The target is a bacterial 1-acyl-sn-glycerol-3-phosphate acyltransferase.

Target sequence: MNAQRLADLLAILARLFCGATLRVAEDAAPVENVQRVYIPNHSSHLDFVVLWSALPRRLRRVTRPVAARDYWQKTALRRFLSVHVYRAILIEREHVSVHSNPIEQIMVEMGDDSLILFPEGTRGSGDEIGAFKSGVYHLAHRKPDLQYVPVYIENLNRVLPKGEILPLPLLCSITLGPPLQLEEGESKAAFLTRLRDAVVALKENTE

Starting nanobody, numbered sequentially along the chain: QVQLQESGGGLVQPGGSLRLSCAASGTTIEYNAMGWYRQAPGKERELVASIASFGRISYAESVEGRFTISRDNVKNTLYLQMNSLKPEDTAMYYCRDFNRDSWGQGTQVTVSS

Predicted starting complex, target first:
Amino acid sequence: MNAQRLADLLAILARLFCGATLRVAEDAAPVENVQRVYIPNHSSHLDFVVLWSALPRRLRRVTRPVAARDYWQKTALRRFLSVHVYRAILIEREHVSVHSNPIEQIMVEMGDDSLILFPEGTRGSGDEIGAFKSGVYHLAHRKPDLQYVPVYIENLNRVLPKGEILPLPLLCSITLGPPLQLEEGESKAAFLTRLRDAVVALKENTE
Amino acid sequence: QVQLQESGGGLVQPGGSLRLSCAASGTTIEYNAMGWYRQAPGKERELVASIASFGRISYAESVEGRFTISRDNVKNTLYLQMNSLKPEDTAMYYCRDFNRDSWGQGTQVTVSS
């Protein structure tokens, strides 16, 4: 109860402070009772705060960010915010092995909730598309009914003030594109390319 | 170092009950997704019950209504109450911490006349 009130307050403050503007492409309006995975173009630790805060309150309550465990568990404040306020799914991004499959953790945690899932790699391999694609494709394969919403976040002022505990982007624009689903028979490469191209198209259309 | 220790398995007649325990050390399970898996001989390991970090519980269809997962955050222990046991429930049962990607050693449950 207290955490939910705090989440609502922080989202209101973030919207007021950041001036975040949510732009919705035709057919991309946030919809109740549809499970969606929001795929933003950016992958910093804080970019999910901008998107999460911009969602309508009802959708914020059922949309969980997937985020790095090492960053968000480093201090007691970060741990409290990620767990109780944002309700983030904290995954291990380093030392991933065959037995360290975060998709099962994500599946257990999400239930019927929607996700914010950053596509750009957590490992820093030379092949961002490859590393990023495995998790997204595997999730799509395991839950074919999920809708993937490409998101473009444009931050006009991304430099964070030194010493911020709750760093919030200033002056940002968020564009939601039409949802995609994994199609029957679609290869991993084809699906991930289609999704990436959809995000790129949003950038071009916002100029 | 994360360690998960299962206990409470054994031999039980059809229709009987068992309570499995999974004592955790090196991790605090309160805000972790946890689950119980089982593996029957010759079959793949399957998830039978899970509890998400904020408490949402899910069951496999084959055990729903008969099994109850719970946790005691003070004792740092995960439980599986198994009622109305059937011979098909015979398996090695494993505890898993999804956040730490850790498994226990397993406890055998055998349901037979």
């Amino acid at each position: 109860m207290n955490a939910q009130r705090l989440a609502d307050l922080l989202a209101i403050l973030a919207r007021l402070f950041c001036g975040a503007t949510l732009r919705v492409a035709e057919d991309a309006a946030p919809v109740e009772n549809v499970q969606r995975v929001y795929i933003p173009n950016h992958s910093s630790h804080l970019d999910f705060v901008v998107l999460w805060s911009a969602l309508p309150r009802r959708l914020r309550r059922v949309t969980r960010p997937v985020a790095a465990r090492d960053y968000w568990q480093k201090t007691a404040l970060r741990r409290f915010l990620s767990v109780h306020v944002y309700r983030a799914i904290l995954i291990e991004r380093e030392h991933v092995s065959v037995h360290s499959n975060p998709i099962e953790q994500i599946m257990v945690e999400m239930g019927d909730d929607s996700l914010i899932l950053f596509p750009e790699g957590t490992r820093g391999s030379g092949d961002e598309i490859g590393a990023f694609k495995s998790g997204v494709y595997h999730l799509a394969h395991r839950k074919p009914d999920l809708q993937y919403v490409p998101v473009y976040i444009e931050n006009l002022n991304r430099v964070l003030p030194k010493g911020e505990i709750l760093p919030l982007p200033l002056l940002c624009s968020i564009t939601l594109g039409p949802p995609l689903q994994l199609e029957e028979g679609e290869s991993k490469a084809a699906f991930l390319t289609r999704l990436r191209d959809a995000v790129v198209a949003l950038k071009e259309n916002t100029e | 170092q994360v360690q998960l220790q299962e206990s409470g398995g054994g031999l039980v007649q059809p229709g009987g009950s068992l309570r499995l325990s999974c004592a955790a050390s090196g991790t605090t399970i309160e805000y972790n997704a946890m689950g119980w898996y089982r593996q029957a001989p010759g079959k793949e390991r399957e998830l039978v019950a899970s509890i998400a970090s904020f408490g949402r519980i899910s069951y496999a269809e084959s055990v729903e209504g008969r099994f109850t997962i719970s946790r005691d955050n003070v004792k740092n222990t995960l439980y599986l109450q198994m009622n109305s046991l059937k011979p098909e429930d015979t398996a090695m049962y494993y505890c898993r911490d999804f956040n730490r990607d850790s498994w226990g050693q397993g406890t055998q449950v055998t349901v037979s006349s």

All structures and binding effects here were computed, and none has been checked by experiment.

## Mutant 1

F54R+R100T had higher predicted affinity than the starting nanobody and became the baseline. In CDR2, F54 had rested against target R64 and R87; the arginine instead formed a salt bridge with target D113, although it lay near the positive R87. In CDR3, threonine removed a like-charge pairing with target R69. The pose shifted, letting binder R56 pair with target D112 while binder S53 lost its hydrogen bonds to target E109. Either edit could have helped.

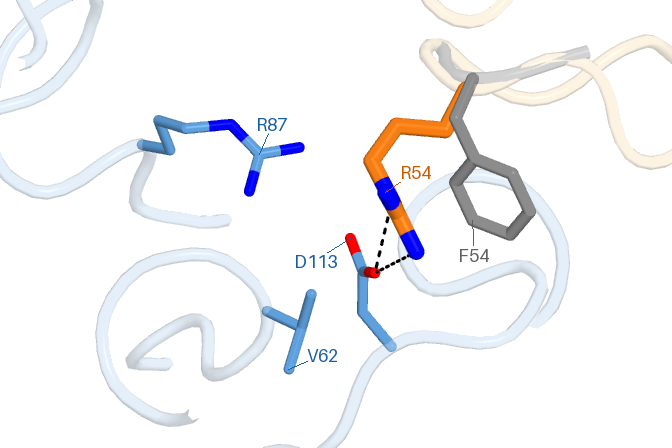
F54R near target V62, R87 and D113, with the old binder laid onto the new pose (old side chain gray, new orange, target residues blue). In every panel, a dashed line is a polar contact in that particular model; the discussion ignores those that don't recur across predictions.

## Mutant 2

R96H was predicted to be tolerated, without improving on the baseline. In the shifted pose, this CDR3 arginine only grazed target H99, S100 and Q105, and histidine made no lasting contact. There was apparently little to lose.

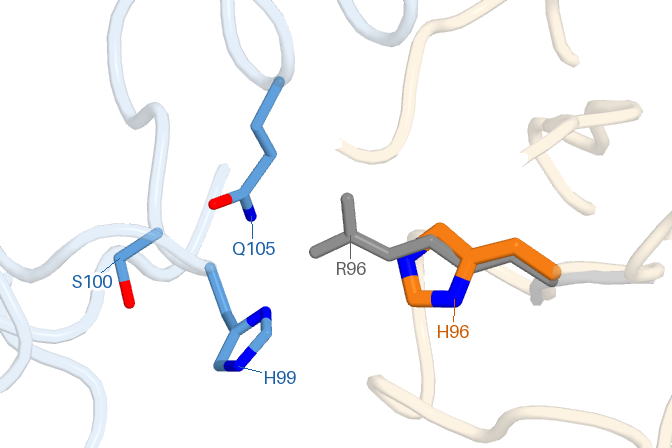
R96H with target H99, S100 and Q105.

## Mutant 3

S50F was predicted to destabilize the complex severely. The small CDR2 serine had sat against V108 on a target helix, and phenylalanine left no reliable binding pose. An aromatic ring can suit a valine neighbor, but there was probably no room for one.

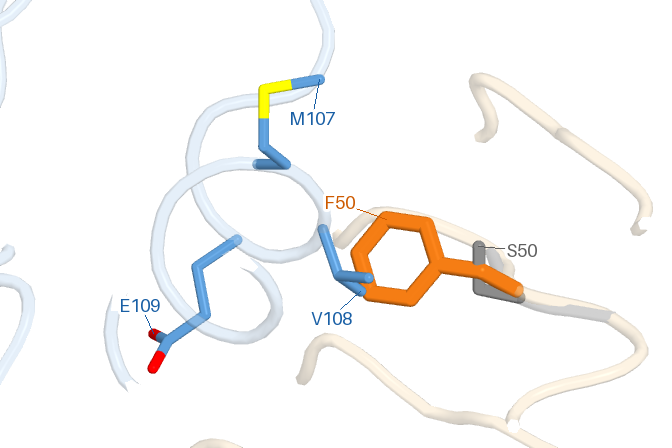
S50F near target M107, V108 and E109, with the mutant laid onto the baseline pose.

## Mutant 4

S53D was expected to be a stronger binder and was carried forward. The CDR2 serine had hardly reached target R64 and R87, whereas aspartate formed salt bridges with both. That charge match seems to have outweighed the nearby negative charge of target D113. Binder R54 also gained a hydrogen bond to the backbone of target R61, and binder Y31 regained contact with target H84.

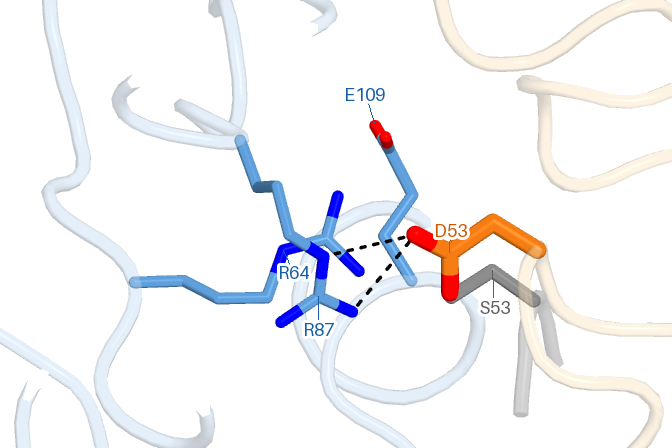
S53D with target R64, R87 and E109.

## Mutant 5

With N32R, predicted affinity was lower, so the asparagine stayed. Neither side chain at this CDR1 position engaged the target consistently. Contacts were lost between binder Y31 and target H84 and between binder R54 and target R87, which suggests an indirect effect on the loops.

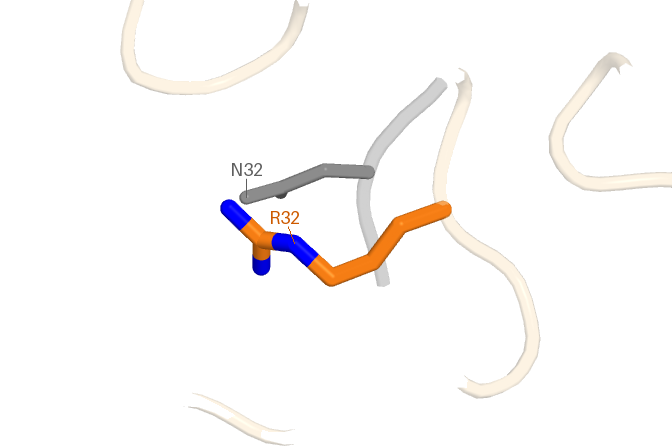
N32R, with no target residue close enough to draw.

## Mutant 6

R54A+N99H was predicted to be highly damaging and was dropped. Alanine gave up the arginine's salt bridge to target D113 and its hydrogen bond to target R61, and neighboring D53 lost its bridge to target R87. In CDR3, the histidine kept the backbone hydrogen bond to target R69 and added contact with target L90. The CDR2 losses look like the likelier cause, though this pair cannot separate the edits.

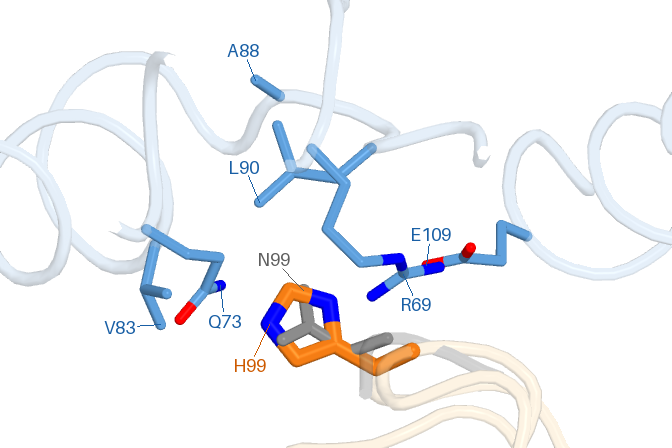
The N99H edit with target R69, Q73, V83, A88, L90 and E109.

## Mutant 7

R54H was expected to be a much weaker binder than the baseline. Histidine is shorter than arginine and usually neutral, and it only brushed target R64, R87 and E109. The link to target D113 disappeared, as did the bridge from binder D53 to target R87. Arginine's reach and charge appeared to support the surrounding network.

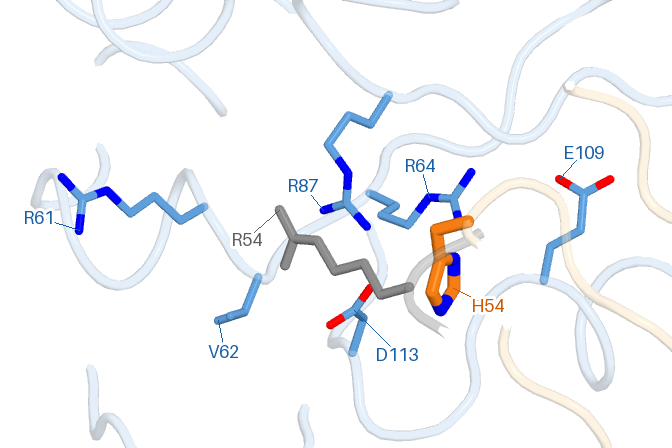
R54H with target R61, V62, R64, R87, E109 and D113.

## Mutant 8

S50R lowered predicted affinity sharply. Serine had fitted beside target V108, but with arginine no dependable pose emerged. A flexible, charged side chain failed where a rigid aromatic one had, pointing to size as the shared problem.

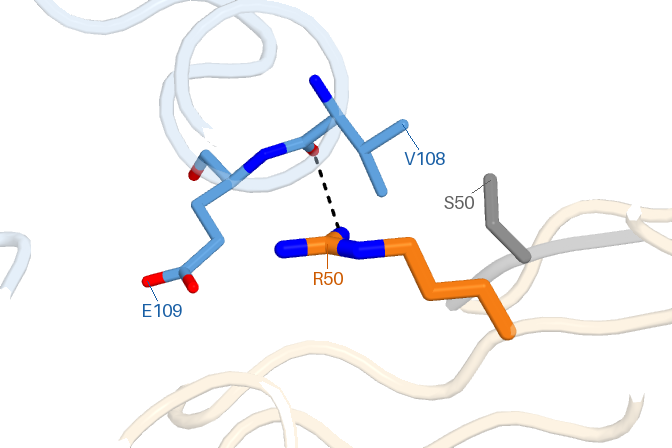
S50R with target V108 and E109.

## Mutant 9

D53H was predicted to destabilize the complex greatly. Histidine managed a hydrogen bond to target R87, but the aspartate's salt bridges to that residue and target R64 were gone. A polar group without negative charge seemed a poor substitute beside these arginines.

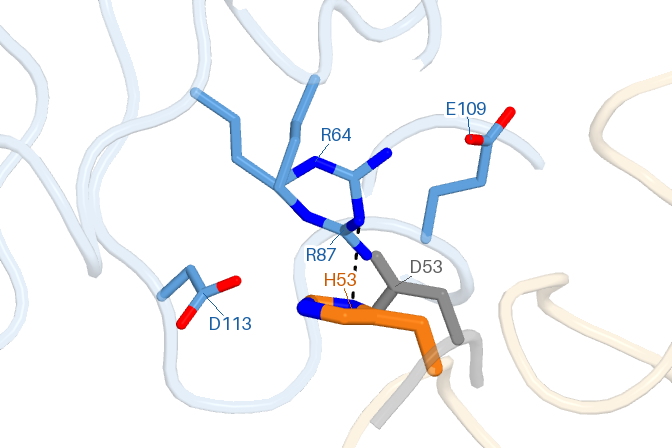
D53H with target R64, R87, E109 and D113.

## Mutant 10

For A33Y+F98H, predicted affinity was far lower. A33 in CDR1 had touched target E109, while F98 in CDR3 had lain across target Q105, V108 and E109. The mutant could not be placed with confidence. Tyrosine may have crowded the helix, or histidine may have covered it poorly; neither edit was tested alone.

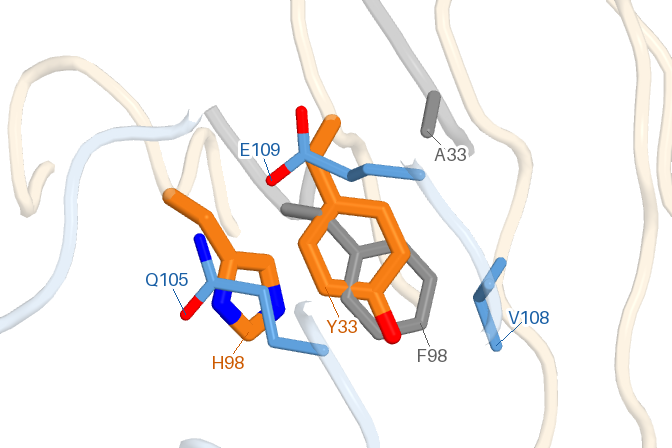
F98H+A33Y with target Q105, V108 and E109.

## Mutant 11

D53K was predicted to be very damaging. Reversing the charge removed the salt bridges to target R64 and R87, and the nanobody adopted a different pose, with the lysine by target E204 and N205 near the C-terminus. Repulsion from the arginines plausibly disfavored the original site.

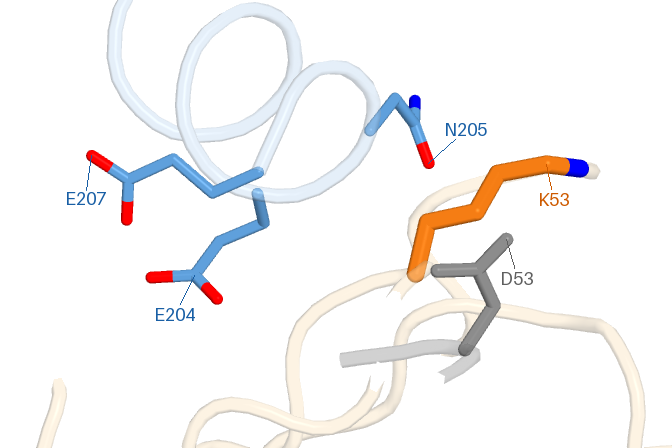
D53K near target E204, N205 and E207, with the old binder laid onto the new pose.

## Mutant 12

N99W+T100Y was expected to be a weaker binder and was not kept. In CDR3, tryptophan retained the backbone hydrogen bond to target R69, added one to target Q73, and spread over target Q73, S82, V83 and L90. Tyrosine leaned on target Q73, which threonine had scarcely touched. These contacts do not explain the decline, but they show that extra contact need not help.

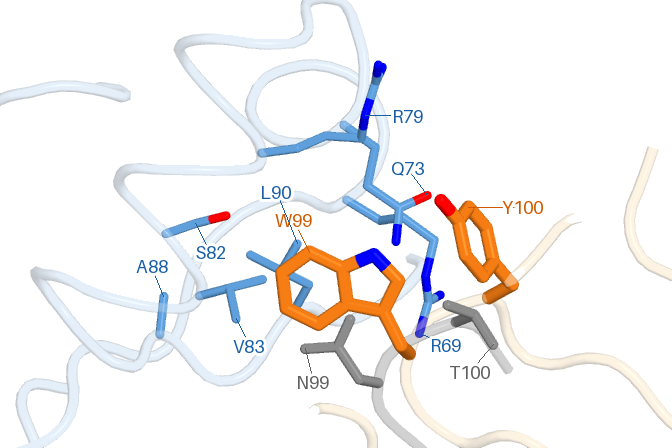
N99W+T100Y with target R69, Q73, R79, S82, V83, A88 and L90.

## Mutant 13

R54V brought a large drop in predicted affinity, leaving the baseline unchanged. No trustworthy pose remained. Short, nonpolar valine can supply neither the salt bridge to target D113 nor the side-chain reach toward target R61, which fits the results with alanine and histidine.

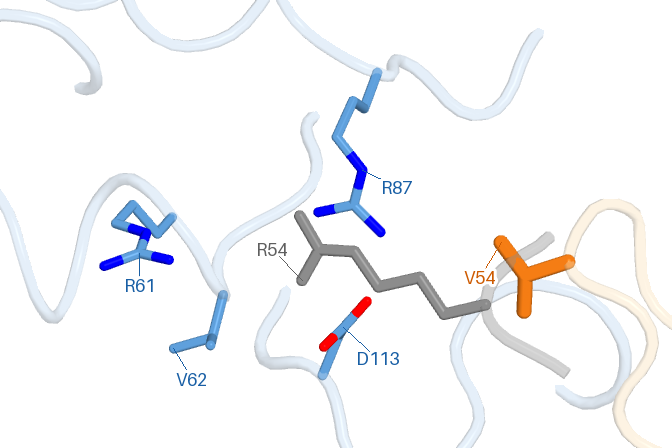
R54V with target R61, V62, R87 and D113.

## Mutant 14

Y31W left predicted affinity about the same, and tyrosine was retained. Both CDR1 rings lay against target H84. This spot seemed to accept either aromatic side chain without rewarding the larger one.

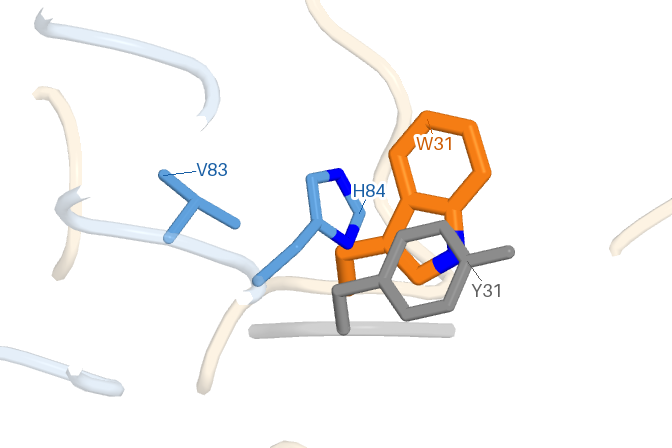
Y31W with target V83 and H84.

## Mutant 15

A52N was predicted to stabilize the complex and joined the baseline. The CDR2 alanine had made only marginal contact with target V108, while asparagine hydrogen-bonded to the backbone of target E109. Binder R54 also settled against target D113, though binder D101 lost a hydrogen bond to target S100. A compact amide appears well suited to the backbone near the end of this helix.

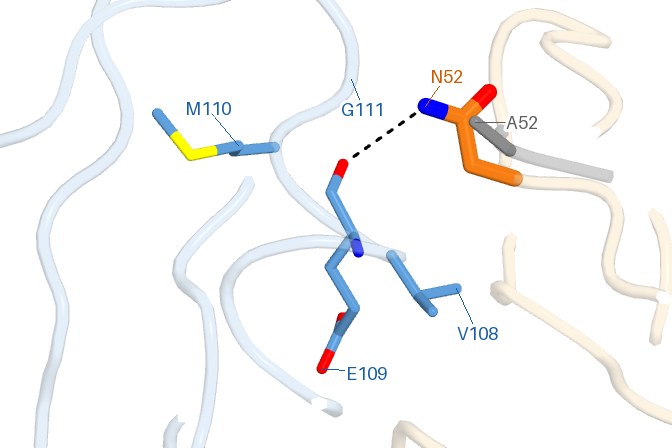
A52N with target V108, E109, M110 and G111.

## Mutant 16

I29F was predicted to be tolerated but offered no clear gain, so isoleucine stayed. Neither residue at this CDR1 position held a contact with the target. Some CDR3 hydrogen bonds rearranged, with little apparent net effect.

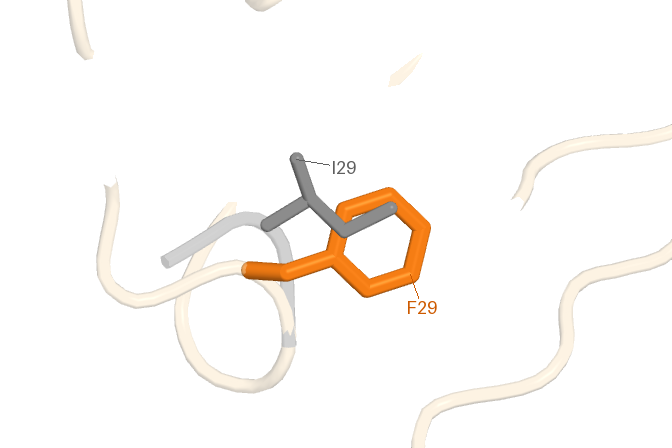
I29F, with no target residue near enough to show.

## Mutant 17

N52R was expected to bind far more weakly than the baseline. Arginine kept the hydrogen bond to the backbone of target E109 and even bridged to target D113, but it brought positive charge close to target R64 and R87. Binder L47 and S50 lost contact with target E104 and V108, respectively. Repulsion and bulk probably cost more than the new salt bridge returned.

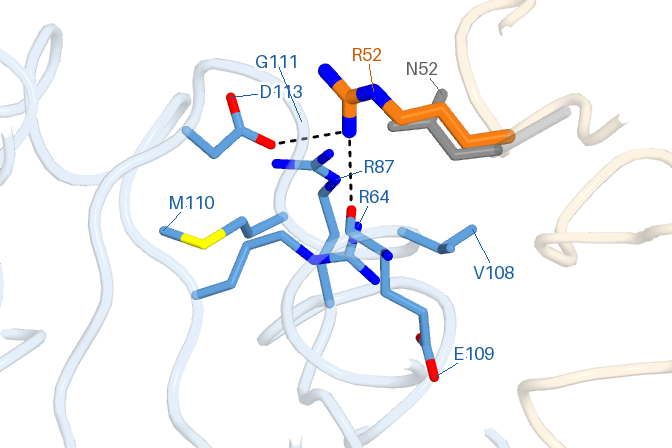
N52R with target R64, R87, V108, E109, M110, G111 and D113.

## Mutant 18

F98E was predicted to be severely damaging and was discarded. The CDR3 phenylalanine had covered target Q105, V108 and E109, and glutamate gave no credible pose. The likely reason is that it removed a broad hydrophobic face while placing negative charge beside target E109.

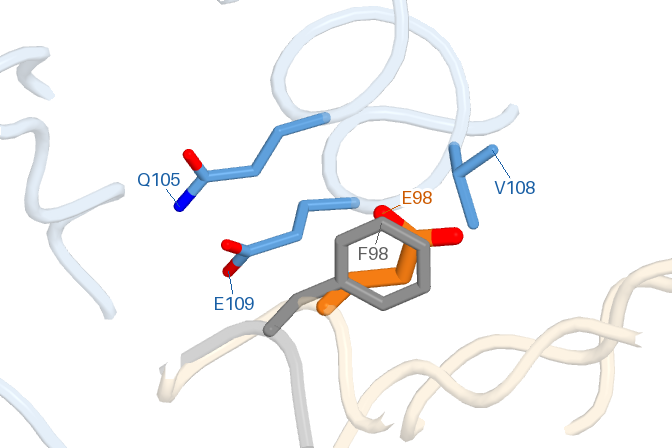
F98E with target Q105, V108 and E109.

## The resulting design

The best design was mutant 15, carrying A52N+S53D+F54R+R100T. Its predicted affinity was far higher than that of the starting nanobody, and its interface was modeled with confidence.

Final sequence: QVQLQESGGGLVQPGGSLRLSCAASGTTIEYNAMGWYRQAPGKERELVASINDRGRISYAESVEGRFTISRDNVKNTLYLQMNSLKPEDTAMYYCRDFNTDSWGQGTQVTVSS

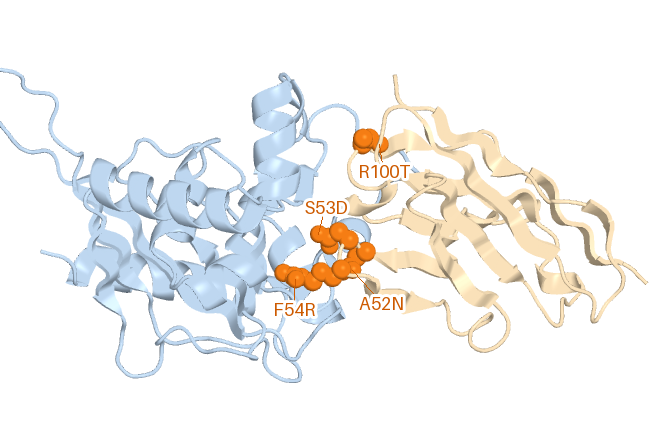
The whole final complex, with the target pale blue, the binder pale orange and side chains that differ from the start as orange spheres.

## What this target wants

The predictions favor a CDR2 that matches the target's mixed charges position by position: aspartate at 53 for target R64 and R87, arginine at 54 for target D113 and the R61 backbone, and a compact hydrogen-bonding asparagine at 52 for the target E109 backbone. Binder R56 added a salt bridge to target D112, though it was never varied.

Along the helix bearing target Q105, V108 and E109, the predictions favor a small residue at binder position 50 and phenylalanine at 98. Tyrosine or tryptophan served at 31, against target H84, and the tested edits at 29 and 96 mattered little. Binder A33, N99 and T100 are reasonable to keep, but the evidence for them came only from paired edits.

The predictions argue against bulk at 50, arginine at 32 or 52, losing the negative charge at 53, shorter uncharged residues at 54, glutamate at 98, and large aromatics at 99 and 100 together.